# Side-chain swaps in a nanobody against an Alcaligenaceae peptidase

The target was a peptidase from Alcaligenaceae, possibly a single domain of it: MSTTVSMPTHASSLSPEQRREARHRGDIKPLRWVLRQIHPQYPGRVLDVDLDRHHHQYIYKIRLLQQGGYVLKLYVDAQTAEVLKVKSRKAQRK

The starting nanobody, numbered sequentially like the target, was: EVQVVESGGGLVQPGGSLRLSCAASGFSFSFSRSGVAWYRQAPGNQHERVAIIRSSGITFYRDSVKGRFTISRDNAKNTGYLQMNSLKSEDTAVYYCATQHWEDEDSDDLESYWGQGTQVTVSS

This is the structural model for those sequences.
């Protein structure tokens, strides 16, 4: 059975001290640097940022408001700034 | 069932080289769409990611191994590799291969499949 430990939403958020420790170890880059890396492909105003840790992986979950009222949710590798997944709310008509 | 098996660990002198392999099988999705990462853990330390290769072939390395380690993949064989050169005593650890993929398009969950690890020992 694959692990579903990622289900606990509260366990995904790191405290300020945990973020500082992870940055010191080289496991994450500062958020400001990450935002600068992704901006050329994903311009927009940052609404919300969470830093998750799941199975030793660190993911910035970033919500961006783009022109036209679209909100993107980006899942960004916190060590490399690579965008791993993009979800759009307003693009889904359902 | 997805299986991930590491091999190629061993004992080596400082300055030596080893090549680790990561054989993956049992995927319900294509291996070529997964990321492949190598982690290591020394006793008393947390796991740390040393390298990752994306489905696109783009690679990233932890600063402490950059220039010495090379990650690669062979999608036809469902296999990832880590070439480790210029090994140092601080590279001693159990090395784990992990494959990474999203469970589905609508899921917030990033799934990982991990091997059992292979020991690398660099002794002076």
């Amino acid at each position: 059975m694959s692990t579903t430990v990622s289900m606990p939403t509260h366990a995904s958020s790191l405290s300020p001290e945990q973020r500082r420790e992870a940055r010191h170890r080289g496991d994450i880059k500062p958020l400001r640097w990450v935002l600068r890396q992704i901006h050329p492909q994903y311009p927009g105003r940052v609404l919300d940022v969470d830093l998750d840790r799941h199975h030793h992986q660190y993911i910035y979950k970033i919500r961006l408001l783009q022109q036209g009222g679209y909100v993107l949710k980006l899942y960004v590798d916190a060590q490399t700034a690579e965008v791993l997944k993009v979800k759009s709310r307003k693009a889904q008509r359902k | 069932e997805v299986q991930v098996v590491e091999s190629g660990g061993g004992l080596v002198q400082p300055g030596g080289s080893l090549r680790l392999s990561c054989a993956a099988s049992g995927f319900s999705f294509s291996f070529s769409r997964s990321g492949v990462a190598w982690y290591r853990q020394a006793p008393g330390n947390q796991h740390e990611r040393v390298a990752i290769i994306r489905s696109s072939g783009i690679t990233f390395y932890r600063d402490s191994v950059k220039g010495r380690f090379t990650i690669s993949r062979d999608n036809a064989k469902n296999t990832g590799y880590l070439q480790m050169n210029s090994l140092k005593s601080e590279d001693t650890a159990v090395y784990y291969c992990a494959t990474q993929h999203w469970e589905d398009e609508d899921s917030d969950d990033l799934e990982s499949y991990w091997g059992q690890g292979t020991q690398v020992t660099v002794s002076s």

All structures and binding outcomes here were computed, and none was checked by experiment.

## CDR2 and the CDR3 loop

The first mutant carried Ile58→Ser, at a CDR2 position with no lasting target contact. Its predicted association was favored over that of the starting design, so it became the parent. Serine made no lasting contact either, leaving the gain unexplained.

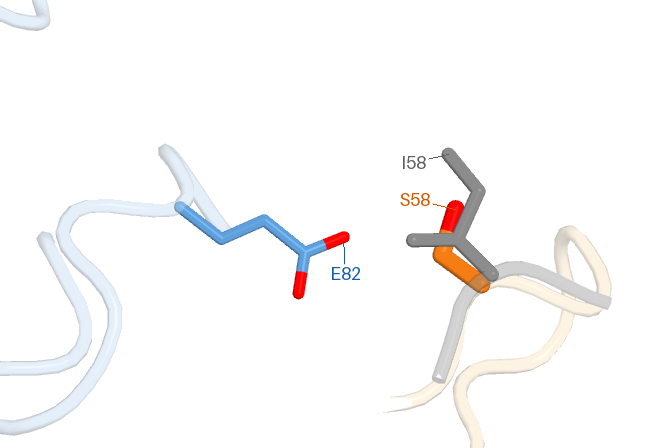
Ile58→Ser near target Glu82, with the old side chain gray, the new one orange and the target blue. These views use one predicted model apiece and draw its polar contacts as dashes; only those that persist from model to model count as bonds in the text.

Asp104→Glu + Asp108→Asn + Ser112→Leu altered CDR3. The Asp104 backbone had hydrogen-bonded to target Lys85, and Ser112 had grazed target His55 and Gln57. Asp108 had salt-bridged the target's Lys73 and Lys87 and hydrogen-bonded to its Tyr75 and Lys61. The short version: likely worse binding. Leu112 rested on target His55, but Asn108 only brushed target His54, and binder residues 104 to 106 lost their backbone bonds. Removing a charge beside the lysines may have loosened the loop.

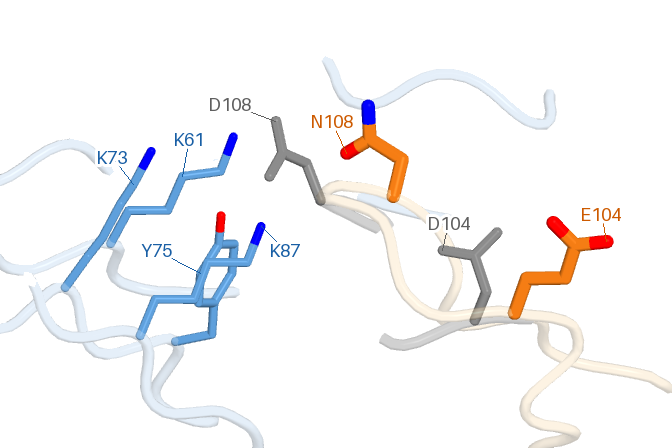
Asp108→Asn + Asp104→Glu, with target Lys61, Lys73, Tyr75 and Lys87.

In Phe60→Gln + Gln100→Thr + Ser107→Asp, the phenylalanine had lain against target Thr80 and Glu82, the glutamine had hydrogen-bonded to target Gln57, and the serine backbone to target Lys85. Modelled together, these swaps suggested far weaker binding than the parent's. No reliable complex emerged, and no single swap could be blamed.

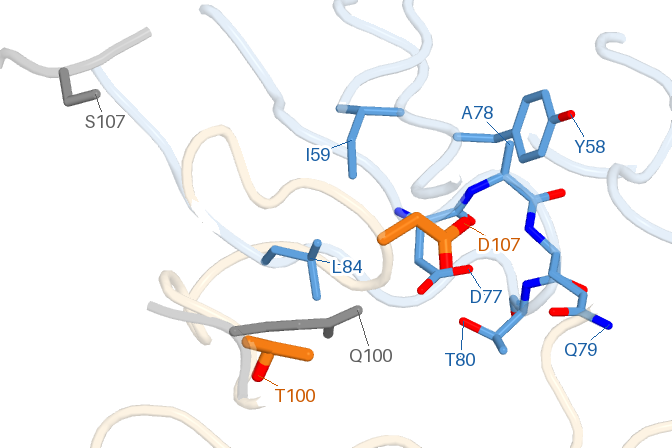
Ser107→Asp + Gln100→Thr, overlaid on the parent's pose, with target Tyr58, Ile59, Asp77, Gln79, Thr80 and Leu84.

Asp106→Glu + Ser107→Val + Ser112→Asn changed two residues whose backbones had bonded to target Lys87 and Lys85, plus the lightly engaged Ser112. According to the prediction, this binder was worse at holding the target. Val107 leaned on target Tyr75, but both backbone bonds disappeared, and the hydrophobic contact apparently did not compensate.

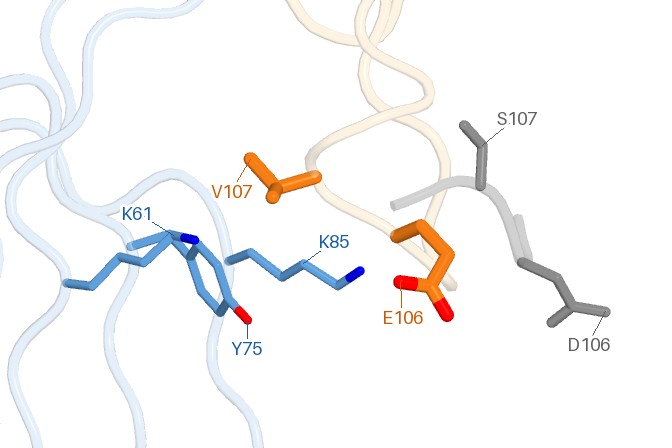
Ser107→Val + Asp106→Glu, with the parent overlaid on the new pose beside target Lys61, Tyr75 and Lys85.

## Around target Gln57 and Thr80

Gln100→Gly removed the side chain that had packed against and hydrogen-bonded to target Gln57. The computed verdict on binding: greatly worsened. The binder could no longer be placed with confidence, perhaps because it lost a polar anchor or because glycine made the base of CDR3 too flexible.

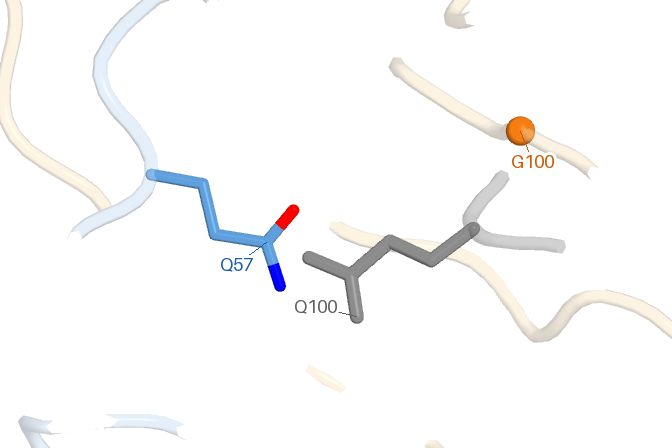
Gln100→Gly beside target Gln57.

Phe60→Val replaced the ring lying over target Thr80 and Glu82. Predicted association was strongly disfavored relative to the parent, with no dependable binding mode. Valine is hydrophobic too, so the position probably needed the reach or flat face of a ring.

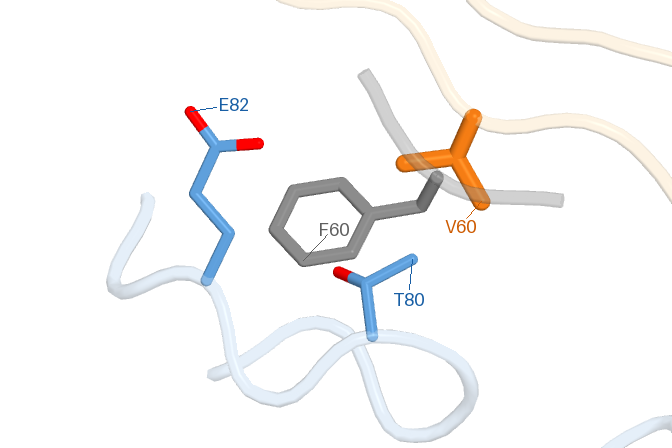
Phe60→Val beside target Thr80 and Glu82.

## The CDR3 flank and the aromatic contacts

Asp109→Glu + Glu111→Arg + Ser112→Thr altered the far side of CDR3. Asp109 had paired with target Lys61 while sitting near the like-charged target Asp52, and the other two had made only glancing contacts. In short, the prediction was worse binding. Glu109 traded the salt bridge for a hydrogen bond to target His10, while Arg111 and Thr112 skimmed the target's N-terminal segment. These and other new contacts seemingly did not repay what was lost.

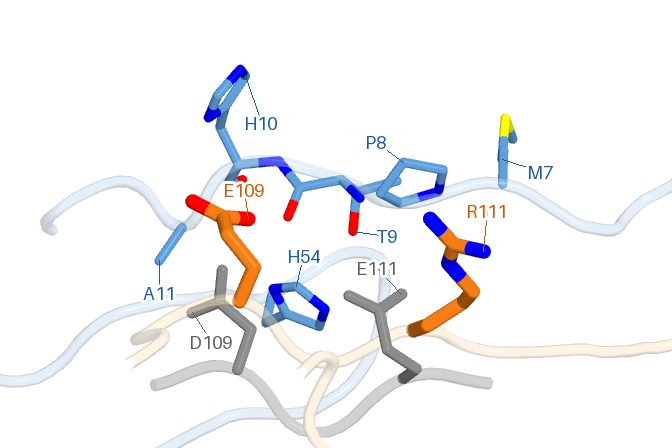
Asp109→Glu + Glu111→Arg, with the parent overlaid on the new pose beside target Met7 to Ala11 and His54.

Ser28→Thr + Phe60→Asn + Gln100→Asp combined a CDR1 position lacking steady contacts with the residues facing target Thr80, Glu82 and Gln57. Taken as a whole, this mutant was expected to bind far less tightly. It found no convincing placement, consistent with the sensitivity already seen at binder positions 60 and 100.

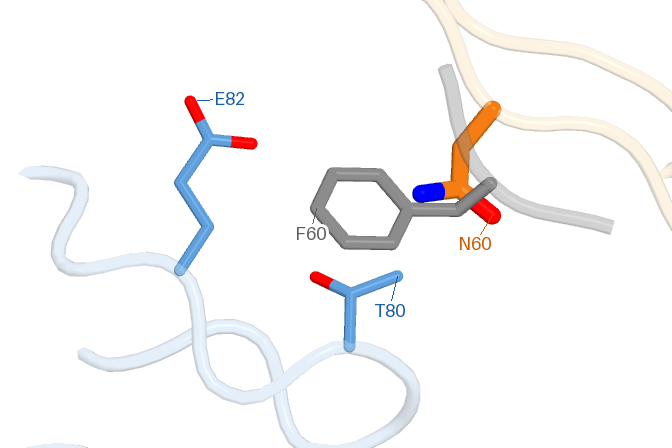
Phe60→Asn beside target Thr80 and Glu82.

Phe60→Asn + Glu111→Gly + Ser112→Thr replaced the same ring and two residues that had grazed target Gln57 and nearby histidines. The prediction made this binder much worse at holding the target. Its orientation was unresolved, and the missing ring was the likeliest cause, though the swaps were not separated.

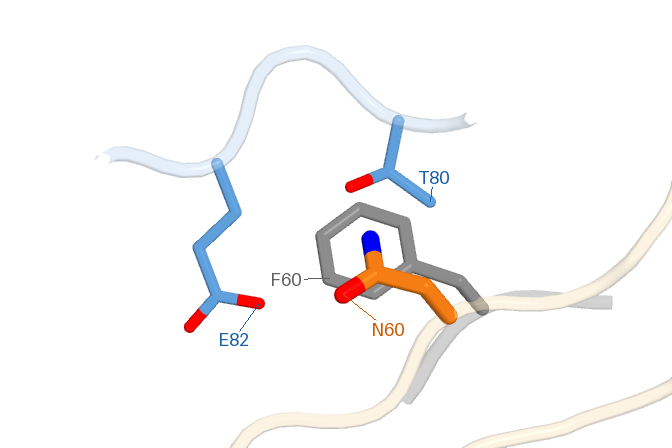
Phe60→Asn in this mutant, with target Thr80 and Glu82.

Phe60→Tyr + Trp102→Tyr + Ser107→Tyr introduced three tyrosines. Phe60 had covered target Thr80 and Glu82, Trp102 had packed against target Tyr75 and Lys85, and the Ser107 backbone had bonded to that lysine. The modelled verdict: sharply worsened binding. There was no trustworthy complex to inspect, but a smaller ring at 102 or extra bulk at 107 could have disturbed CDR3.

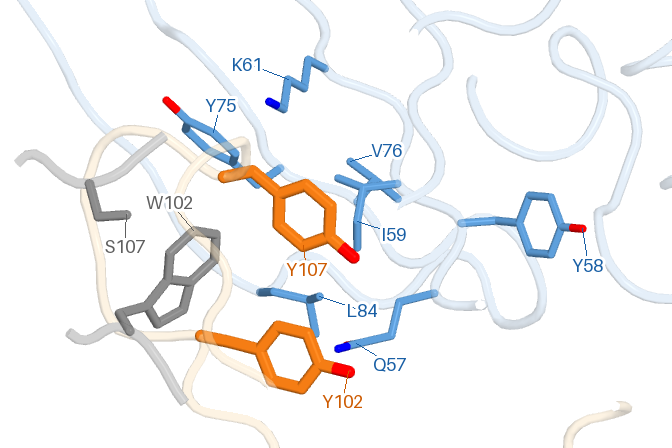
Ser107→Tyr + Trp102→Tyr, overlaid on the parent's pose, with target Gln57, Ile59, Lys61, Tyr75 and Leu84.

Phe60→Thr + Glu105→Ala + Ser112→Thr changed the ring over target Thr80, a residue whose backbone had bonded to target Lys85, and the peripheral serine. Computed association was heavily disfavored, and the binder's position was uncertain. As with valine, a short branched side chain at 60 was probably inadequate.

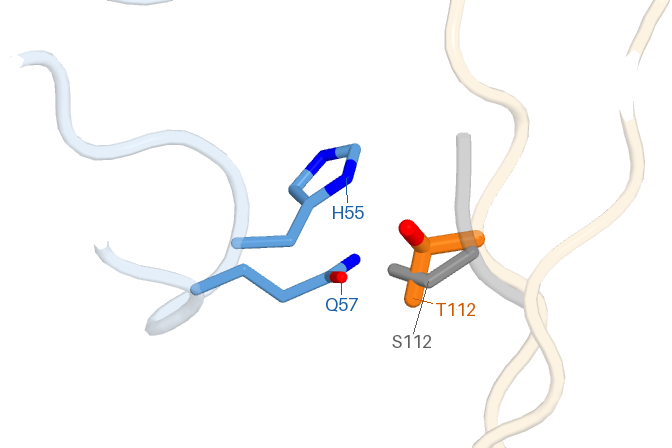
Ser112→Thr, overlaid on the parent's pose, with target His55 and Gln57.

## In and around the acidic patch

Arg54→Asp + Trp102→Asp + Asp109→Thr came next. Arg54 had formed salt bridges with target Asp77 and Glu82, Trp102 had lain on target Tyr75 and Lys85, and Asp109 had paired with target Lys61. The short version: likely much worse binding. No credible complex formed. Plausibly the acidic patch repelled Asp54, while the loss of tryptophan cost packing.

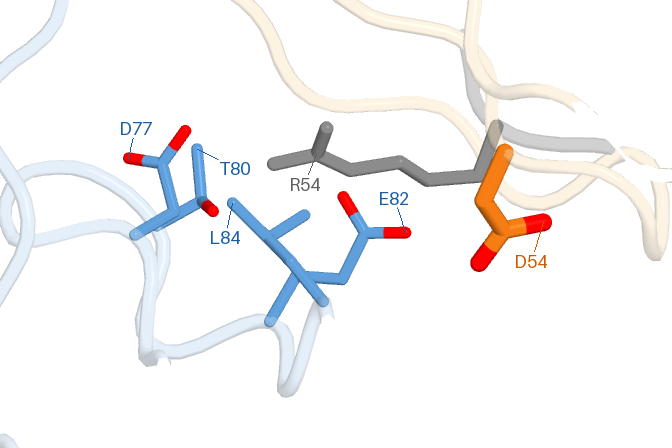
Arg54→Asp, with target Asp77, Thr80, Glu82 and Leu84.

Arg54→Tyr + Phe60→Tyr + Gln100→Ser replaced that salt-bridging arginine, the ring over target Thr80 and the partner of target Gln57. Taken together, the swaps were predicted to tighten binding, and this mutant became the parent. Tyr54 hydrogen-bonded to the target's Asp77 and Thr80 and packed against its Glu82 and Leu84. Tyr60 stayed on target Thr80 and hydrogen-bonded to target Glu82, Ser100 kept the bond to target Gln57, and binder Leu110 settled against target His54. Rings with hydroxyls probably suited this partly acidic, partly nonpolar surface, though no swap could be credited alone.

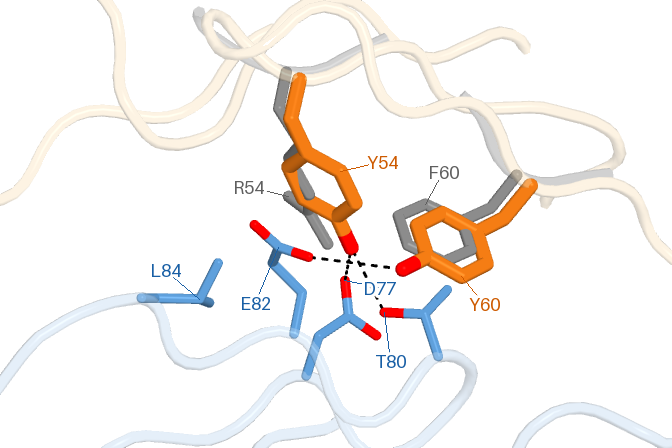
Arg54→Tyr + Phe60→Tyr, with target Asp77, Thr80, Glu82 and Leu84.

Gly35→Ala + Ser55→Thr + His101→Gly changed one residue in each CDR, none in steady contact with the target. The predicted verdict was improved binding, and all three were carried forward. The new residues made no steady contact either, but binder His47, Ser112 and Trp114 gained contacts with target His56, His54 and His55, respectively. Binder Asp108 lost its salt bridge to target Lys73 and its packing against target Tyr75. The benefit was presumably indirect, through loop shape.

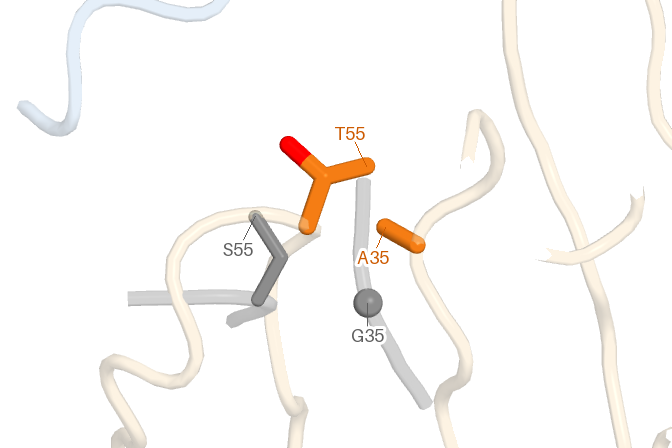
Gly35→Ala + Ser55→Thr, with no target residue near enough to draw.

Tyr54→Arg + Tyr60→Thr + Glu105→Pro altered the tyrosine on the acidic patch, the tyrosine now lying on target Gln79 and Thr80, and a backbone partner of target Lys85. Modelled association was strongly disfavored relative to the parent, with no secure placement. Arginine at 54 had been tolerated earlier, so suspicion fell more on the lost ring at 60 and on proline, which restricts the backbone and lacks an amide hydrogen.

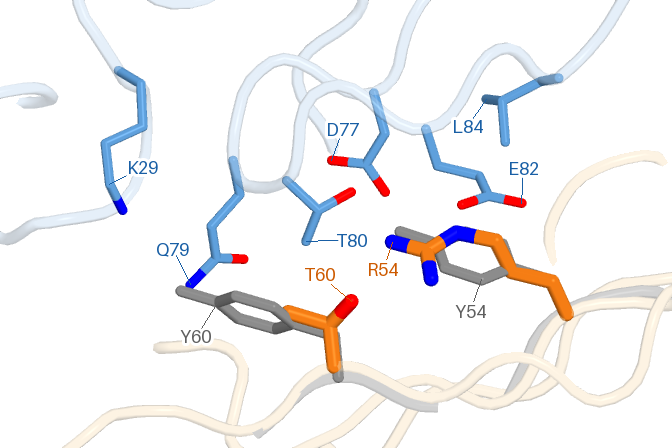
Tyr54→Arg + Tyr60→Thr, overlaid on the parent's pose, with target Lys29, Asp77, Gln79, Thr80, Glu82 and Leu84.

Ser58→Arg lengthened a side chain that had just brushed target Glu82. In short, predicted binding was about the same, and the parent was kept. Arg58 did form a salt bridge with that glutamate, but the cost of desolvating and ordering it may have cancelled the benefit.

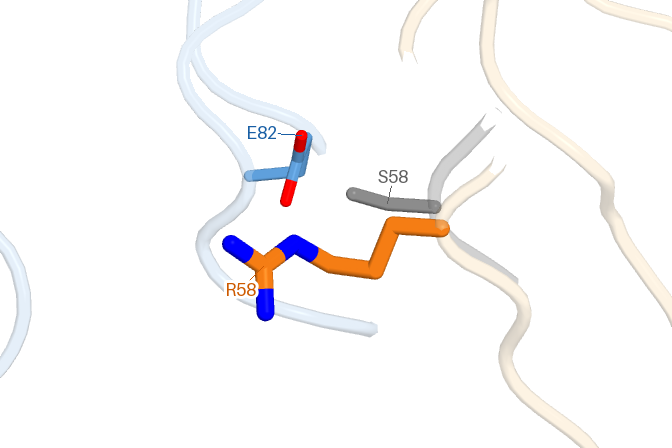
Ser58→Arg beside target Glu82.

## The whole interface

The best design carried Gly35→Ala + Arg54→Tyr + Ser55→Thr + Ile58→Ser + Phe60→Tyr + Gln100→Ser + His101→Gly. Its interface was confidently modelled, and its predicted binding was far better than the starting nanobody's.

Its sequence was: EVQVVESGGGLVQPGGSLRLSCAASGFSFSFSRSAVAWYRQAPGNQHERVAIIYTSGSTYYRDSVKGRFTISRDNAKNTGYLQMNSLKSEDTAVYYCATSGWEDEDSDDLESYWGQGTQVTVSS

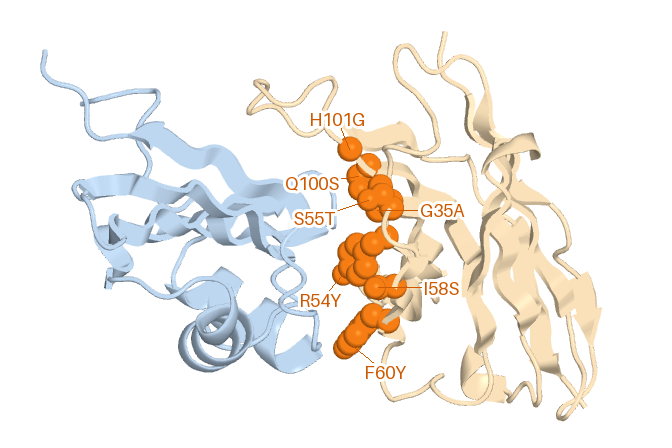
The final complex, with the target pale blue, the binder pale orange and the changed side chains as orange spheres.

The predictions favored an aromatic ring at binder position 60, tyrosine at 54 against target Asp77 and Glu82, and a neutral hydrogen-bonding residue, serine or glutamine, at 100 facing target Gln57. In CDR3 they favored keeping Trp102 on target Tyr75, Leu84 and Lys85, the backbone of residues 104 to 107 along target Lys85 and Lys87, and Asp108 paired with target Lys87, although that evidence came from combined swaps. Framework contacts were never varied: binder Tyr39, His47 and Trp114 surrounded target His56, while binder Arg49 and Arg62 paired with target Asp77 and Asp27.

The predictions argued against nonaromatic residues at binder position 60, glycine at 100, and combinations that put acids at 54 and 102 or broke the CDR3 backbone bonds. An extra salt bridge brought no clear computed gain, whereas some swaps just outside the contact surface did.